Mutations in an antibody Fv against a self-protective colicin-like immunity protein

The target, a self-protective colicin-like immunity protein from Paenibacillaceae (residues unprefixed): MGERSPKDRLYWLLQLLKNNQINLSVFCDEFHITYDHDLEYDSLTAEEDKLFEELARTASRFSENADDHFMYPNVYTTSEEILKITSNIFNKLNIV

The starting Fv (heavy chain H:, light chain L:, each numbered sequentially): VH: QVQLQQSGPRLVRPSQTLSLTCAISGDSINARKTFWSWIRQSPSRGLEWLGRTIVTTSIRNKYAVSVESRITVNPDTSRNQFTLQLNSVTPEDTALYYCARRSLDGNSPGVFDYWGQGTLVTVSS VL: QSALTQPASVSGSPGQSITISCTGTSSDVGLGKSLHWYQQHPDKAPKVLLYEVSKRPSGVSSRFSGSKSGNTASLTISGLQAEDQADYHCQSYSRPLSYVFGGGTKLTVL

Folding the sequences together gives this model.
Amino acid sequence: MGERSPKDRLYWLLQLLKNNQINLSVFCDEFHITYDHDLEYDSLTAEEDKLFEELARTASRFSENADDHFMYPNVYTTSEEILKITSNIFNKLNIV
Amino acid sequence: QVQLQQSGPRLVRPSQTLSLTCAISGDSINARKTFWSWIRQSPSRGLEWLGRTIVTTSIRNKYAVSVESRITVNPDTSRNQFTLQLNSVTPEDTALYYCARRSLDGNSPGVFDYWGQGTLVTVSS
Amino acid sequence: QSALTQPASVSGSPGQSITISCTGTSSDVGLGKSLHWYQQHPDKAPKVLLYEVSKRPSGVSSRFSGSKSGNTASLTISGLQAEDQADYHCQSYSRPLSYVFGGGTKLTVL
Repeated sequence: MGERSPKDRLYWLLQLLKNNQINLSVFCDEFHITYDHDLEYDSLTAEEDKLFEELARTASRFSENADDHFMYPNVYTTSEEILKITSNIFNKLNIV
Repeated sequence: QVQLQQSGPRLVRPSQTLSLTCAISGDSINARKTFWSWIRQSPSRGLEWLGRTIVTTSIRNKYAVSVESRITVNPDTSRNQFTLQLNSVTPEDTALYYCARRSLDGNSPGVFDYWGQGTLVTVSS
Repeated sequence: QSALTQPASVSGSPGQSITISCTGTSSDVGLGKSLHWYQQHPDKAPKVLLYEVSKRPSGVSSRFSGSKSGNTASLTISGLQAEDQADYHCQSYSRPLSYVFGGGTKLTVL
């Protein structure tokens, strides 16, 4: 494997996040772009599809910038929202 | 060779729906790893991506934040084409509209490599 | 506003080299991020010029080259020719806007 398949890359990013080995903003960038640009969607199970779609959509709007949240209420996603969604995924998909 | 042929009305009144069609030849709308987009161009906003569809066993759409409440992109596999519908238009929607292909494979992976001829749509009373 | 900043215009004489910049952030142009360039002649759709910063598709002249430093990508055209007179757009992908184009640069030859 010279490169991970897109699906394997999504799992790898989740593992990095669970183990505190990736910055949350970088995680959101890489998870979103892998899901939106590269993924062959038929490679997902129904459960994976539901969980990854929600995370990718939520991650696409993640911002740590207080001005974004102030200027555009209800547009940007918070750290708390991302961590809640990823925690659920860690449990359901047994991320190690 | 892949060709994208656009059609649709060039004048639309404010508050109405802008509708355009992009017919595909030399490729299939359900080609693997291939996304079909609408992009518009205006002097004030430059090039602006609006949305795309990808057709696999299911249809998956994504839309730009700026228009997501008003836009629909519909693939039609039987006619090998896809449409843009933009509701509740205003004069700010006046632009040159393009359809475009983005393939993860090929000579220029991941970029908009084939474009329609463009349709100038004017929104005016 | 465009998240990618390009000069509105540049000019050069035949045979010279010119550079067009495209400046963004670490999230769209920075390290590890892809950036693409399109050339657009009047009344024509954009055409892929460079992809992934510096890669040329088959059929694009080696006079066109690309580079990136920090959060700024650069398109360099060497041996400028009349046919190079066009608009040039950079494009990246970032969240939440998805596909983001620079405002475009009009190149005038002469």

Every structure and binding outcome described here came from computation rather than experiment.

1. H:R60→S likely made the Fv a looser binder than the starting design. In CDR-H2, the arginine had rested against Y41 and formed a salt bridge with D49. Serine has neither that reach nor that charge, a plausible cause, although the variant could not be placed reliably on the target.

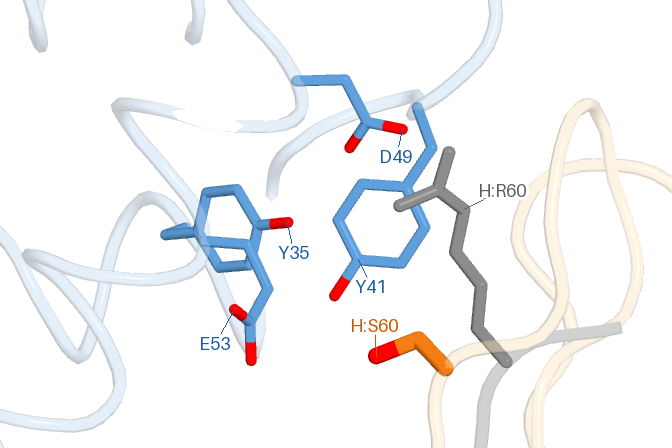
H:R60→S near Y41 and D49, with the old side chain gray, the new one orange and target residues blue. Each close-up shows one of several predicted models, with close polar atoms joined by dashes; only those that persist from model to model count as bonds in the text.

2. With L:P96→F, predicted binding stayed put. The CDR-L3 proline had touched R61 and Y76, and phenylalanine added F62. Its neighbor L:R95, however, lost its hydrogen bonds to S25, perhaps cancelling the gain. The mutation was not kept.

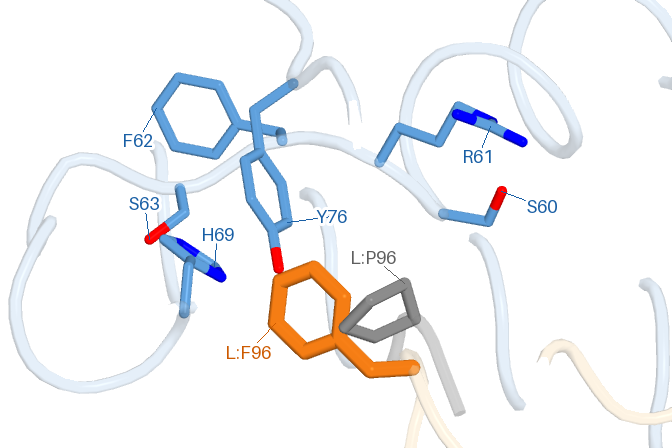
L:P96→F beside target residues R61, F62 and Y76.

3. For H:K33→R with H:T57→R, the predicted change in binding was negligible. In CDR-H1, a glancing contact with E40 became a salt bridge. In CDR-H2, arginine added an ion pair with D42, where threonine had made a hydrogen bond. The cost of desolvating these charges may have offset their attraction, and the starting design remained the best so far.

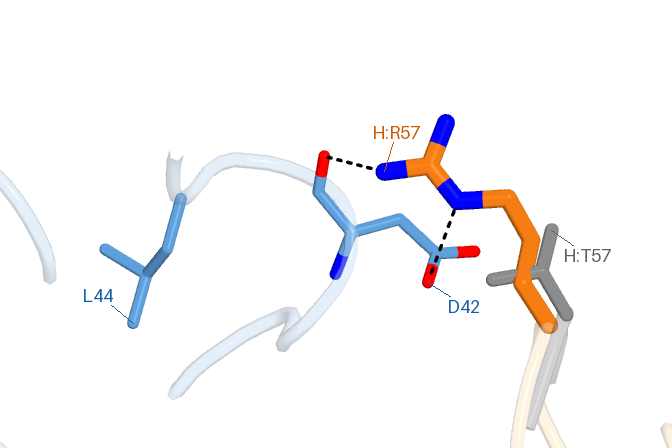
H:T57→R beside target residues D42 and L44.

4. Against the target, the H:R32→H variant was predicted to perform on par with the starting design. This CDR-H1 position exchanged a salt bridge with E40 for simple contact, while H:V65 gained contact with V75. The bridge therefore seemed dispensable, but the mutation was not adopted.

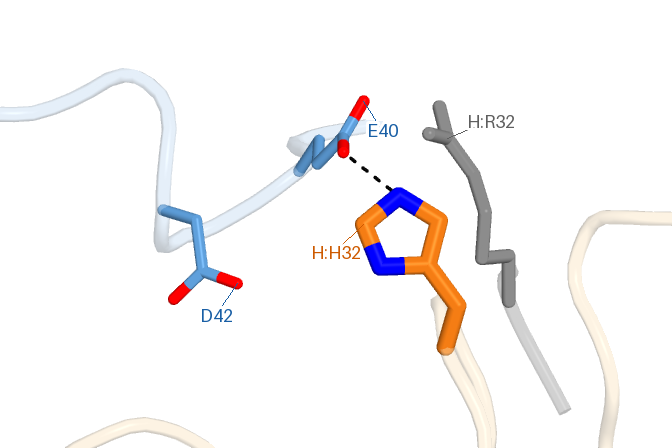
H:R32→H with target residues E40 and D42.

5. L:Y93→N was predicted to make a far looser binder. The CDR-L3 tyrosine had lain against H32, I33, D36 and H37 on a target helix, hydrogen-bonding to H32 and D36. The variant yielded no trustworthy pose, but asparagine was presumably too small to cover that surface or reach the same partners. Tyrosine stayed.

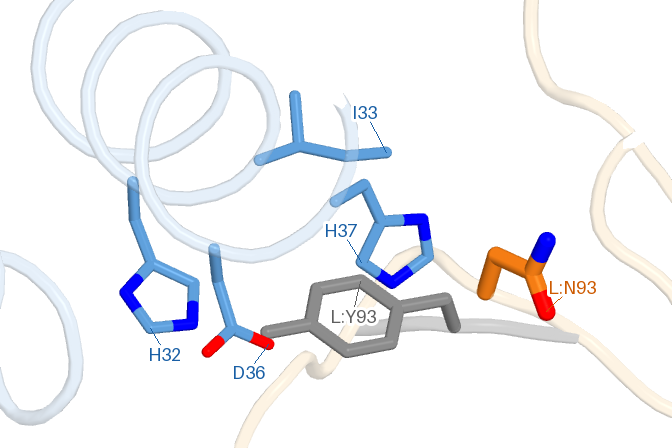
L:Y93→N laid onto the earlier design's pose, with H32, I33, D36 and H37.

6. With H:P109→R and L:S27→R, predicted binding went up. In CDR-L1, serine had only grazed D29, whereas arginine lay against it in a salt bridge. In CDR-H3, proline had made no steady contact, and arginine just reached D38. Both cations plausibly suited these acidic residues, though neither was tested alone. Despite losses that included the salt bridge from H:E68 to R61, this became the best design so far.

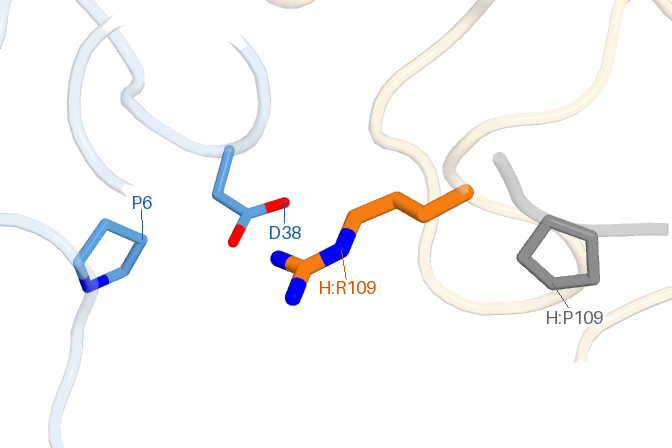
H:P109→R with target residues P6 and D38.

7. For H:R32→Y with H:R60→L, the computed change in binding was a large decrease. H:R32, by then paired with D42, gave way to a tyrosine that merely brushed E40. Leucine at H:60 met E53 instead of Y41 and D49. The Fv shifted, and H:R52 lost its hydrogen bond to Y41. The earlier single mutations pointed to H:R60 as the likelier cause, and both arginines were retained.

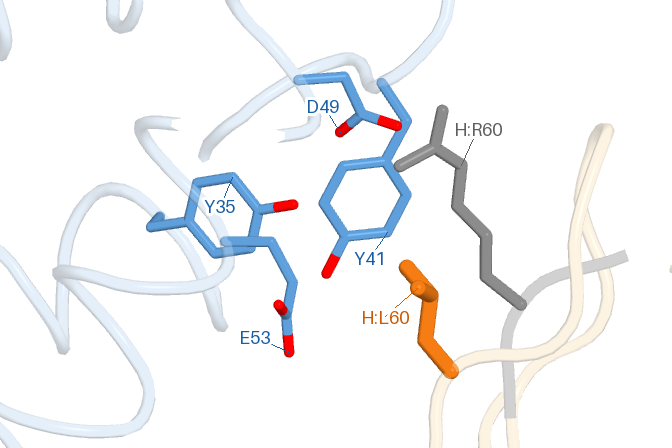
H:R60→L among target residues Y41, D49 and E53.

8. The variant carrying H:I54→V and L:S34→Y was predicted to outperform the best design so far. Valine preserved isoleucine's contact with Y41 in CDR-H2. In CDR-L1, where serine had lacked a steady partner, tyrosine settled against I33, H37 and D38 and hydrogen-bonded to D38. Nearby, L:K33 switched its salt bridge from E30 to D38. A ring with a polar tip seemed well matched to this mixed surface, although its contribution was not isolated. Both mutations were carried forward.

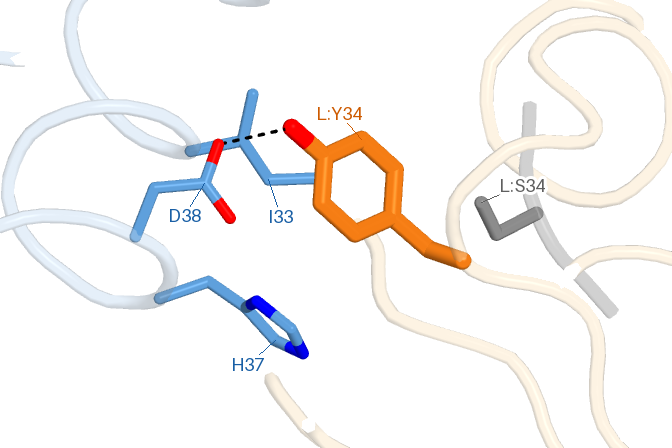
L:S34→Y with target residues I33, H37 and D38.

9. L:P96→T with L:Y99→N, both in CDR-L3, likely loosened binding relative to the best design so far. Threonine skimmed S60 just as proline had, but asparagine gave up the tyrosine's contact with H37. Elsewhere, L:R27 lost its bridge to D29 and H:K33 gained one to E40. The missing ring was a plausible cause, and the pair was dropped.

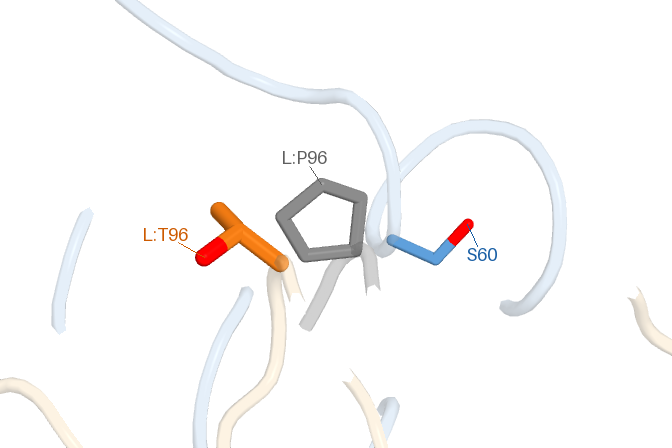
L:P96→T beside target residue S60.

10. With H:S58→K, modelled binding rose. The CDR-H2 serine had made no lasting contact, while the longer, positively charged lysine joined H:R60 in pairing with D49. This apparently outweighed the loss of hydrogen bonds to D42 and Y35, as well as changes at L:K33, which lost its bridge to D38 and came near the like-charged R9. The variant became the best design so far.

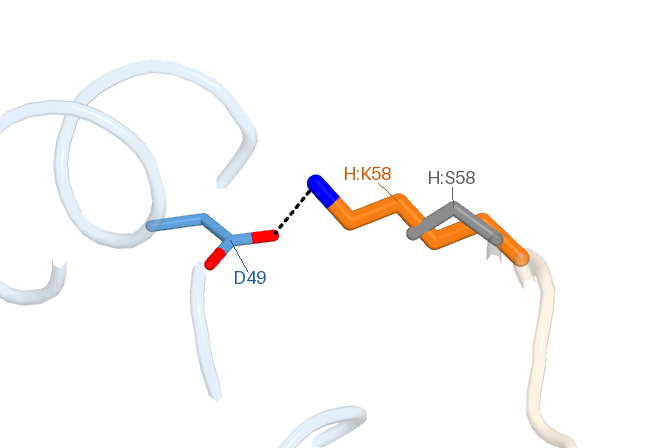
H:S58→K beside target residue D49.

11. For H:R109→Y with L:R95→N, the predicted change was a steep fall in binding. H:R109 had by then formed a salt bridge with D38, and tyrosine found no steady partner. In CDR-L3, L:R95 had paired with D29, hydrogen-bonded to the backbones of S25, A59 and F62, and lain against several neighbors. Asparagine managed only a hydrogen bond to D29 and contact with H32 and S60. H:R52 also lost its bridge to D36. Either lost arginine could have mattered, and neither mutation was kept.

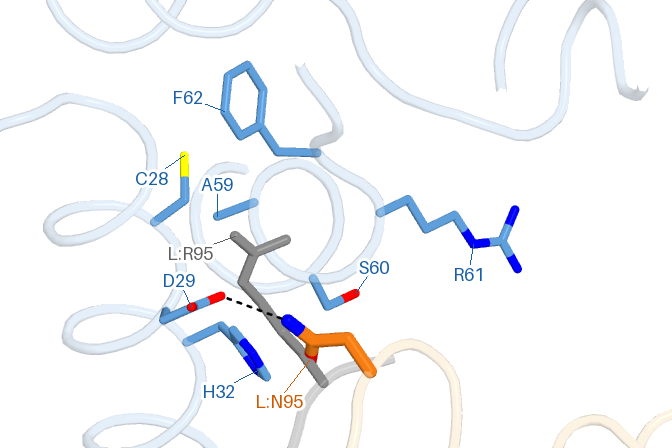
L:R95→N among target residues D29, H32, A59, S60 and F62.

12. The variant combining L:R95→N and L:P96→H was predicted to perform far worse than the best design so far. Histidine replaced proline's faint touch on S60 with a backbone hydrogen bond to R61 and contact with Y76, but asparagine held nothing steadily and the pose moved. Since H:R109 was intact here, suspicion fell more firmly on the loss of L:R95. The variant was set aside.

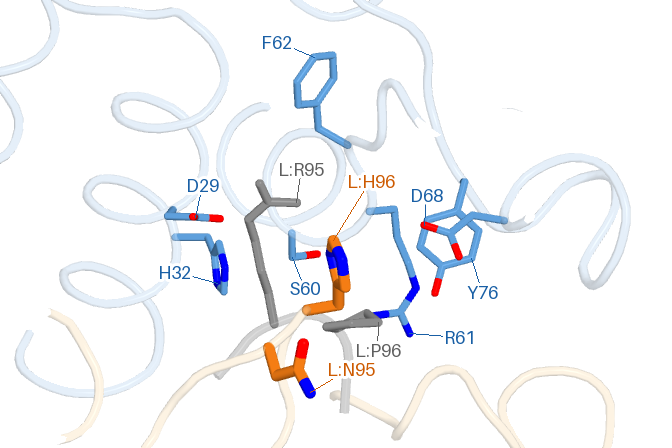
L:R95→N and L:P96→H with target residues D29, S60, R61 and Y76.

13. H:R60→W with H:L104→N was predicted to give a much looser binder. Tryptophan still touched Y41 and D49 but could not form the salt bridge. In CDR-H3, asparagine traded leucine's contact with D38 for contact with H37 and a hydrogen bond to its backbone. Bulk alone seemed unable to replace the charge at H:60, although losing leucine may also have hurt. Neither mutation was retained.

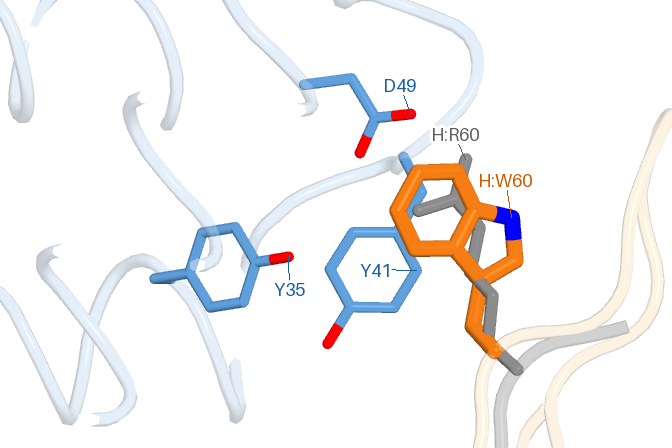
H:R60→W with target residues Y35, Y41 and D49.

14. With H:R109→K and L:R95→Y, computed binding dropped sharply. Lysine conserved the charge yet lost the bridge to D38. Tyrosine lay against S60, R61 and Y76, without arginine's bridge to D29 or its hydrogen bonds to the target backbone. A single hydroxyl probably could not stand in for the several donors of a guanidinium group. The pair was discarded.

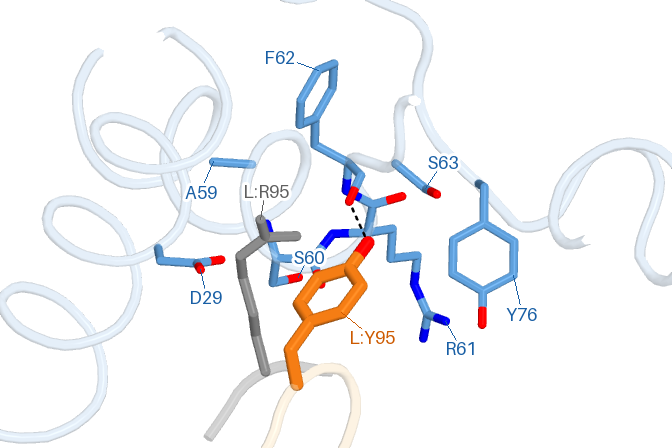
L:R95→Y among target residues D29, S60, R61 and Y76.

15. For H:R60→G with H:R102→Q, the expected change in binding was a large decrease. Glycine gave up the contacts with Y41 and D49. In CDR-H3, arginine had touched H37 and hydrogen-bonded to its backbone, whereas glutamine made no steady contact. The Fv moved, perhaps because two anchors went at once, and new contacts from H:T57 and H:I59 apparently did not compensate. The mutations were not kept.

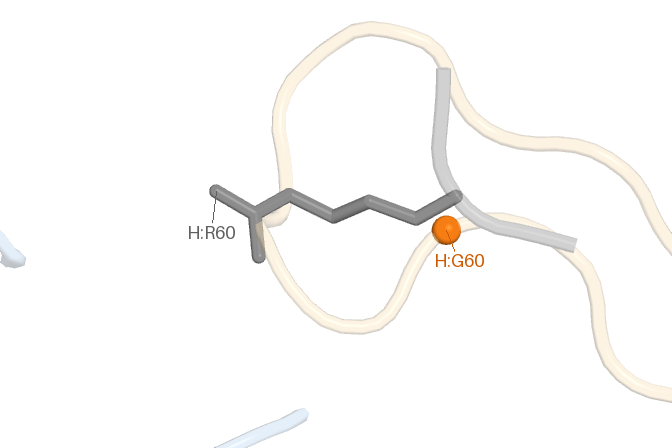
H:R60→G, with the old binder laid onto the new pose and no target residue near enough to draw.

The best design overall was variant 10, carrying H:I54→V, H:S58→K, H:P109→R, L:S27→R and L:S34→Y. It was predicted to bind far better than the start, with moderate confidence in the modelled interface.

Its sequence: VH: QVQLQQSGPRLVRPSQTLSLTCAISGDSINARKTFWSWIRQSPSRGLEWLGRTVVTTKIRNKYAVSVESRITVNPDTSRNQFTLQLNSVTPEDTALYYCARRSLDGNSRGVFDYWGQGTLVTVSS VL: QSALTQPASVSGSPGQSITISCTGTSRDVGLGKYLHWYQQHPDKAPKVLLYEVSKRPSGVSSRFSGSKSGNTASLTISGLQAEDQADYHCQSYSRPLSYVFGGGTKLTVL

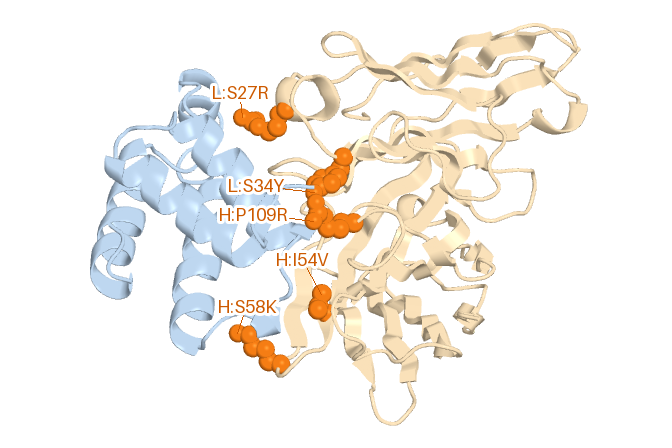
The final complex, with the target pale blue, the binder pale orange and side chains that differ from the start as orange spheres.

The predictions favored long, positively charged side chains facing the target's acidic residues, with tyrosines against the helical surface around I33 and H37. Three positions appeared to carry the interface: arginine at H:60, spanning Y41 and D49; tyrosine at L:93, covering H32, I33, D36 and H37; and arginine at L:95, joining D29 to the nearby backbone, though this last was tested only in paired mutations. Lysine at H:58, facing D49, was the one gain isolated by a single mutation. Paired mutations also supported arginines at L:27 and H:109, facing D29 and D38, and tyrosines at L:34 and L:99.

The predictions disfavored shortening the three main side chains or replacing either central arginine with an aromatic ring. Additional contacts were not always rewarded, since neither new salt bridges to the loop residues E40 and D42 nor a larger ring at L:96 improved predicted binding.